# Recognizing a helical surface of shikimate kinase

An isoleucine stands beside a phenylalanine and between two aspartates on a helix of shikimate kinase from Actinomycetota, offering a nonpolar knob with a charged rim. The binder facing it is a three-helix miniprotein of 65 residues. All structures and binding effects described here are computed predictions, and experiments might show otherwise.

Target sequence: MSPVIVLVGAPGAGKTSIGRALAVALGIDFADTDELLETAEGRSVSDVFIDDGEDYFRARERETVAKAMAVQDGVLALGGGAVLADESRELLAGTPTVWLRLAPDTAVKRVGLNAARPMLLGGVRSQLIGLLKERTPLYEQVATITLDVDELDIDAAVAAIAEELGQSVTPTPDTHTPATLEGSGEL

Starting binder: MNVEDLTNAELKELGALAYEAAVGGLDDEESRRYRELVAEINRLSPKHARFLEKIFLAHALFNYS

That isoleucine is the target's Ile50, initially surrounded by the binder's Lys12, Phe51, Lys54, Ile55 and Ala58. Each mutant is compared with the parent sequence, meaning the best design so far.

## Helix 3 between the target's Ile50 and Val124

Ala22Glu/Glu53Ile/Ala58Leu is predicted to weaken binding greatly. In the parent, Ala22 grazes the target's Gly112 and Leu121, Glu53 lies against Val124, and Ala58 rests on Ile50. The mutant cannot be placed reliably, so its contacts are unknown. Crowding where the alanines sat is one possible cause.

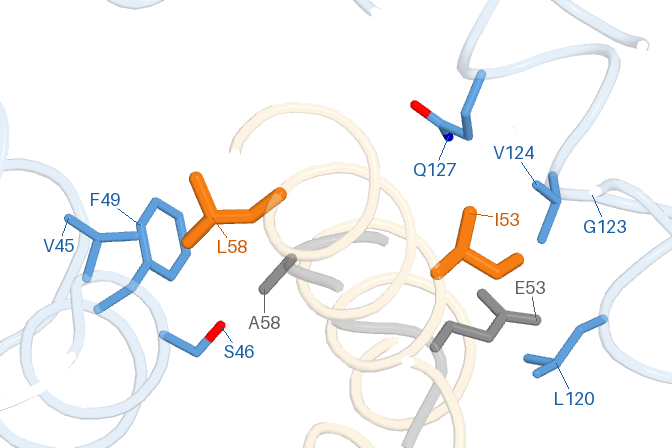
Glu53Ile and Ala58Leu near the target's Phe49, Leu120 and Val124, with old side chains gray, new ones orange and target residues blue. These views use one predicted model apiece and draw its polar contacts as dashes; only those that persist from model to model count as bonds in the text.

Leu52Met/Phe56Met/Ala58Met also has much lower predicted affinity. The original residues cover the target's Leu120 (Leu52), Leu113, Leu121 and Val124 (Phe56), and Ile50 (Ala58). Again no dependable complex emerges. Both mutants enlarge Ala58, suggesting limited room there, although neither isolates that substitution.

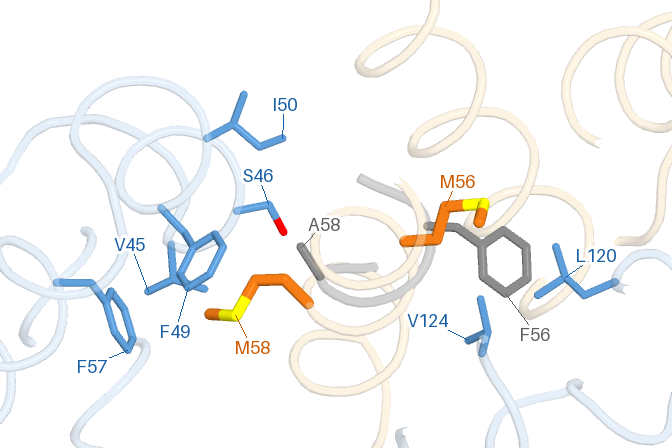
Phe56Met and Ala58Met with the target's Phe49, Ile50, Leu120 and Val124.

## The binder's tail and the target's Val111

With Leu26Asp/Tyr64Asn, predicted affinity increases sharply. Loop residue 26 has no persistent target contact in either form, and Asn64 meets Val111 as the tyrosine did. Elsewhere, the binder's Tyr19 and Ala22 settle on the target's Leu121, and Lys12 lies closer against Asp51. The substituted positions' own contacts do not explain the gain, which may reflect better seating of helix 1. Both substitutions enter the parent sequence.

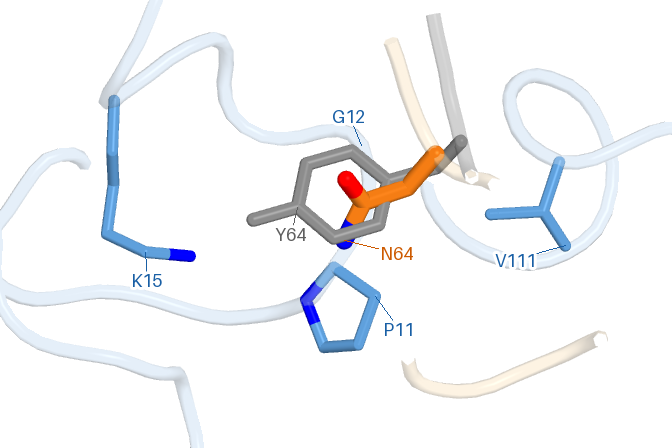
Tyr64Asn beside the target's Pro11, Gly12 and Val111.

Predicted affinity is lower for Tyr19Phe/Leu61Phe/Asn64Gly. Phe19 only brushes the target's Val111 and Leu113, whereas tyrosine lay on Leu113 and Leu121. Residue 61 leaves Phe49 for Pro11, Gly80, Leu128 and Arg135, and Gly64 retains little contact with Val111. The new reach of Phe61 apparently does not offset the loosening elsewhere.

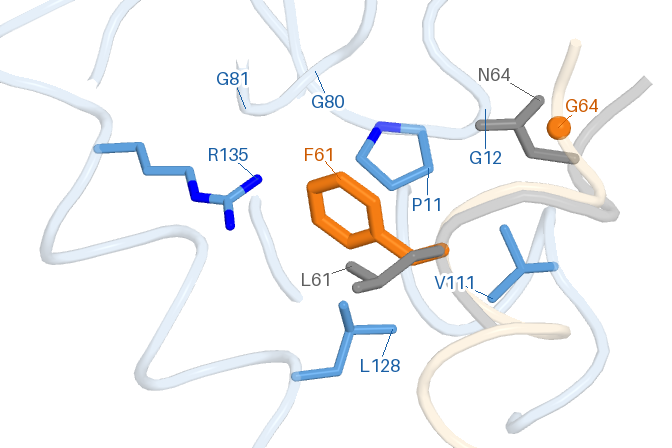
Leu61Phe and Asn64Gly among the target's Pro11, Gly80, Val111, Leu128 and Arg135.

## The pocket and rim around the target's Phe49

Phe56Tyr/Phe62Leu/Ser65Lys is predicted to be damaging. Tyr56 keeps the target's Leu121 and Val124 and adds Leu113, while residue 65 stays marginal near Thr16. Phe62 had filled a pocket formed by Val45, Ser46, Phe49 and Phe57; leucine no longer reaches Ser46. Poorer filling may contribute, as may the departure of the binder's Tyr19 and Ala22 from Leu121 and of Lys54 from the Ile50 side chain.

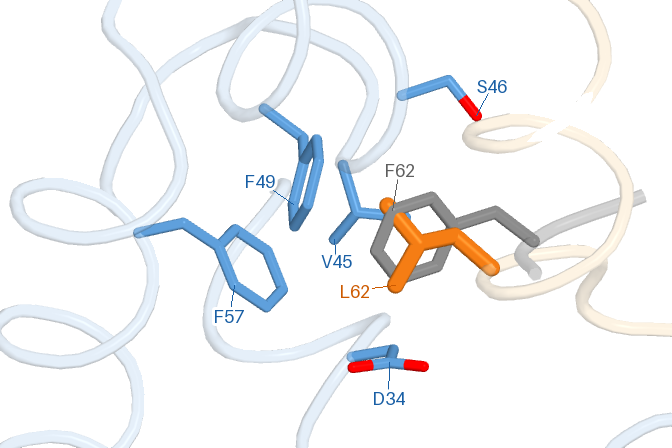
Phe62Leu with the target's Val45, Ser46, Phe49 and Phe57.

Predicted affinity decreases with Lys12His/Val23Asn. Lys12 forms salt bridges to the target's Asp47 and Asp51, which the shorter, mostly neutral histidine replaces with hydrogen bonds. Asn23 merely skims Val111 and Gly112, where valine sat against Gly112. A new salt bridge from the binder's Asp26 to Arg117 does not rescue the mutant, consistent with the acidic rim preferring a full positive charge.

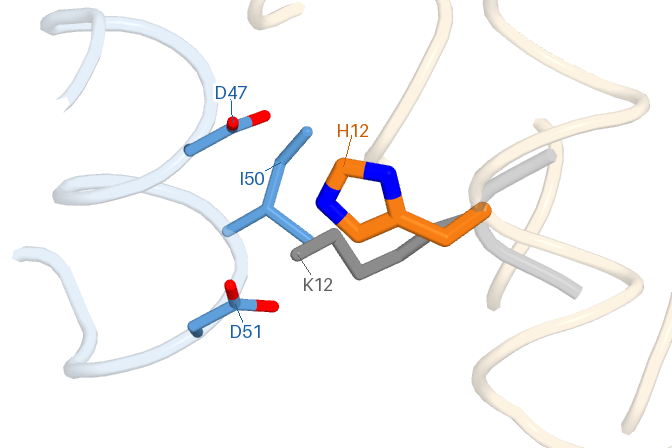
Lys12His facing the target's Asp47, Ile50 and Asp51.

Ala22Val/Phe62Asp is predicted to weaken binding severely. Val22 gives up the target's Leu121 and only grazes Arg117. Asp62 keeps Val45 and hydrogen-bonds to Ser46, but loses the aromatic partners Phe49 and Phe57 and brings negative charge close to Asp34 and Glu38. An emptied pocket and charge repulsion are plausible causes, though the valine may share responsibility.

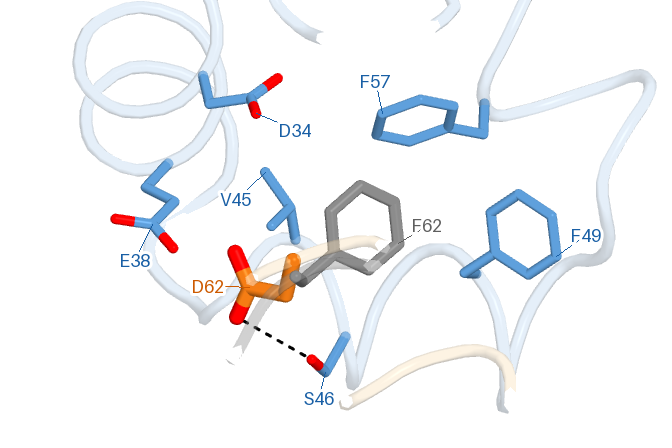
Phe62Asp near the target's Asp34, Glu38, Val45, Ser46, Phe49 and Phe57.

## The target's stretch from Val111 to Val124

For Tyr19Leu/Phe56Met/Asn64Phe, predicted affinity is lower. Leu19 scarcely reaches the target's Leu113 and Leu121, which tyrosine covered. Met56 preserves contact with Leu121 and Val124, and Phe64 with Val111. New hydrogen bonds form to Arg117, but the binder's Val23 leaves Gly112 and Arg35 leaves Leu120. As with phenylalanine earlier, the replacement at position 19 seems to fit less closely than tyrosine.

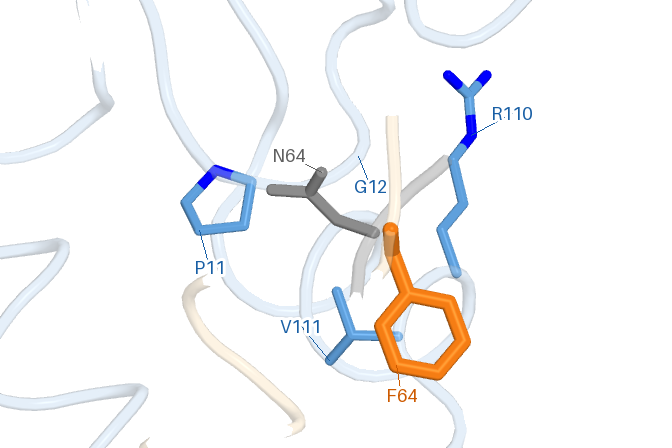
Asn64Phe beside the target's Pro11, Arg110 and Val111.

Arg35Lys/Phe51Lys/Asn63Arg is predicted to weaken binding. Arg35 lay on the target's Leu120 and Phe51 on Ile50, and neither lysine holds a lasting contact. Arg63 reaches Val111, where asparagine had only brushed Ser46, while the binder's Lys54 loses its hydrogen bond to the Ile50 backbone. Uncovering nonpolar target surface probably costs more than the arginine returns.

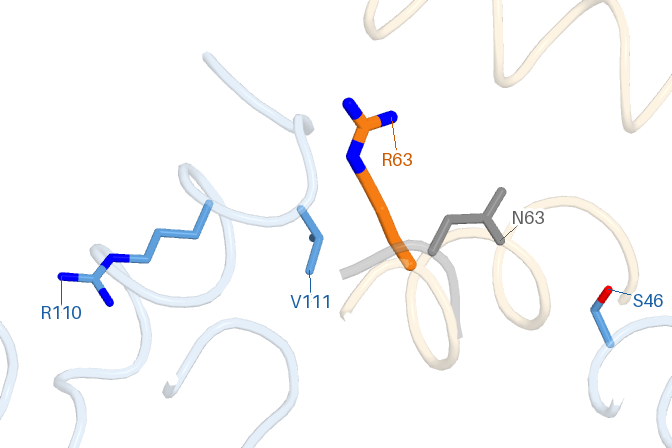
Asn63Arg with the target's Ser46, Arg110 and Val111.

Phe56Trp/Phe62Leu lowers predicted affinity. The larger ring at 56 keeps the target's Leu121 but trades Val124 for Leu120, and Leu62 again falls short of Ser46. The binder's Tyr19 and Ala22 also lift off Leu121. The recurring loss with Leu62 suggests that the pocket prefers phenylalanine, although position 56 changes on both occasions.

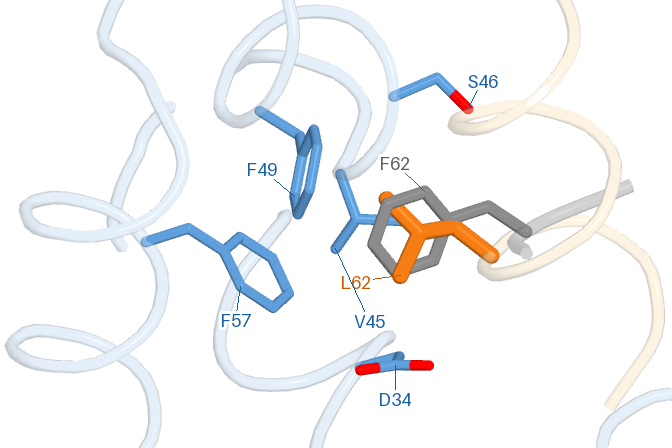
Phe62Leu amid the target's Asp34, Val45, Ser46, Phe49 and Phe57.

Val23Ala/Arg35Tyr/Ile55Val raises predicted affinity. The smaller Ala23 and Val55 keep their predecessors' contacts with the target's Gly112 and Ile50, respectively. Tyr35 retains Leu120 and also lies against Arg117, which gains a salt bridge to the binder's Asp27. Exchanging a positive side chain for an aromatic ring beside an arginine is chemically attractive, but the credit cannot be divided. All three substitutions join the parent sequence.

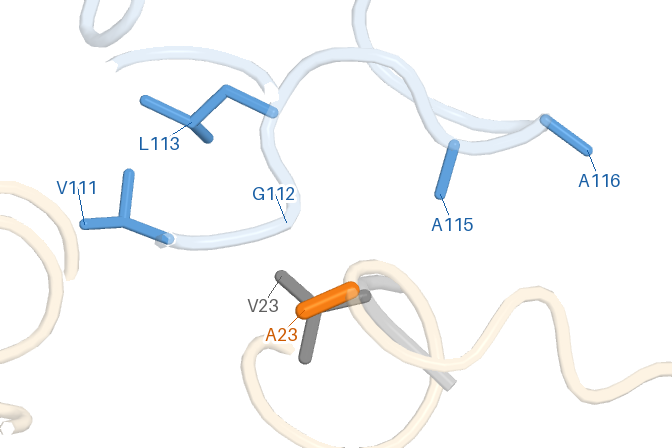
Val23Ala against the target's Val111, Gly112, Leu113 and Ala115.

## The flanks of helix 3

Val55Thr/Ala60Ile is predicted to be strongly damaging. Thr55 still meets the target's Ile50, but with a hydroxyl in place of a methyl group. Ile60 presses on Val111 and Leu113, which alanine touched only lightly. The binder's Tyr19 loses its hydrogen bond to the Val111 backbone and, with Ala22, its hold on Leu121. Added bulk may displace helix 1, and the hydroxyl may suit its nonpolar neighbor poorly.

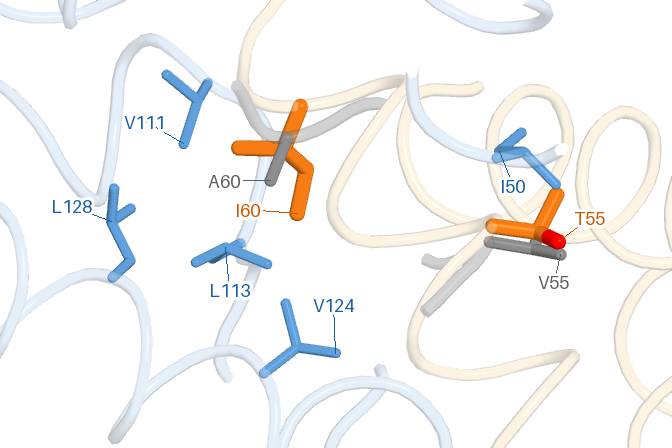
Val55Thr and Ala60Ile with the target's Ile50, Val111 and Leu113.

Leu17Lys/Leu57Phe is predicted to be tolerated, with essentially no change. Residue 17 stays clear of the target. Phe57 extends the leucine's contact with the target's Gln127 to Phe49, Val124 and Leu131, but the binder's Phe56 loses Val124, so the gains and losses may cancel. The parent is retained.

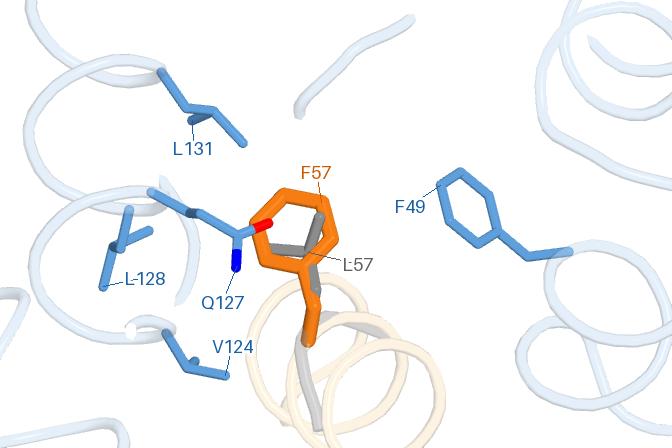
Leu57Phe among the target's Phe49, Val124, Gln127 and Leu131.

Predicted affinity falls steeply with Asn42His/Val55His. Residue 42 loses a faint contact with the target's Leu120. His55 remains on Ile50, as valine was, while the binder's Leu61 slips off Phe49. Taken with the threonine mutant, this suggests that position 55 needs a purely aliphatic side chain, since contact alone does not distinguish the variants.

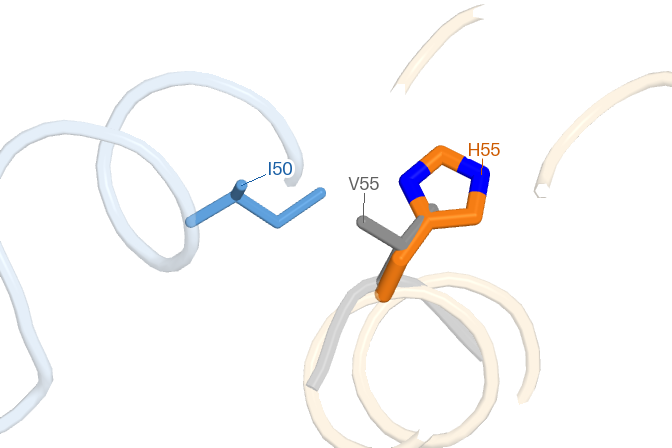
Val55His beside the target's Ile50.

Phe51Tyr/Leu57Phe leaves predicted affinity about the same. Tyr51 preserves the ring's contact with the target's Ile50, and Phe57 adds Val124 and Leu131 to Gln127. Once more the binder's Phe56 releases Val124, and Tyr19 and Ala22 leave Leu121. A broader footprint at position 57 brings no net predicted benefit, and neither substitution is kept.

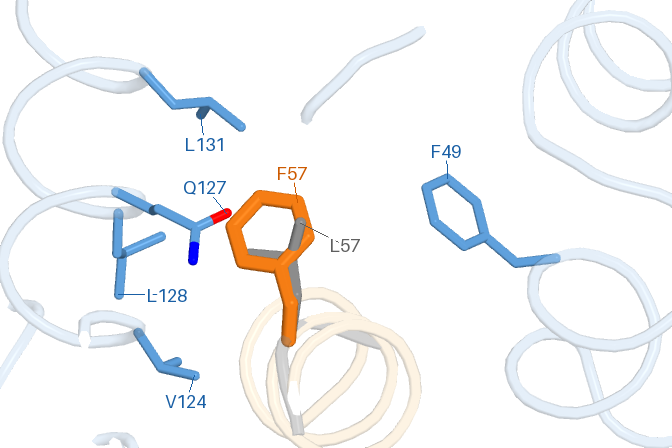
Leu57Phe next to the target's Val124, Gln127 and Leu131.

## The assembled interface

The best design carries Val23Ala/Leu26Asp/Arg35Tyr/Ile55Val/Tyr64Asn. Its predicted affinity is far higher than that of the starting binder, and its interface is modelled with confidence.

Final binder: MNVEDLTNAELKELGALAYEAAAGGDDDEESRRYYELVAEINRLSPKHARFLEKVFLAHALFNNS

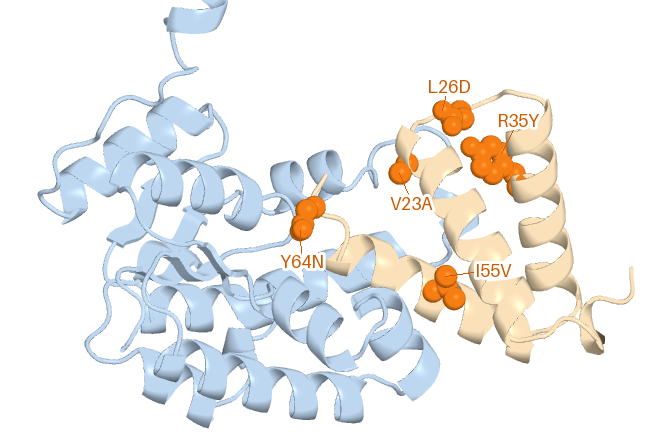
The final complex, with the target pale blue, the binder pale orange and side chains that differ from the start as orange spheres.

Because every mutant combines substitutions, the preferences at single positions are inferences. Around the target's Ile50, the predictions favor an aromatic ring at binder position 51, valine or isoleucine at 55 and alanine at 58. Lys54 adds a backbone hydrogen bond, and Lys12 pairs with the acidic rim of Asp47 and Asp51. The neighboring Phe49 region is best served by Leu61 and a pocket-filling Phe62.

Across the site, the predictions favor Tyr19, Ala22 and Phe56 over the target's Leu121, a small residue at 23 against Gly112, and Tyr35 with Asp27 at Arg117. The best design also has Asp26 in its loop and Asn64 in its tail, while position 57 accepts leucine or phenylalanine. The predictions argue against enlarging the binder's alanines at 22, 58 and 60, placing polar groups at 55, or putting a negative charge at 62 near the target's Asp34 and Glu38.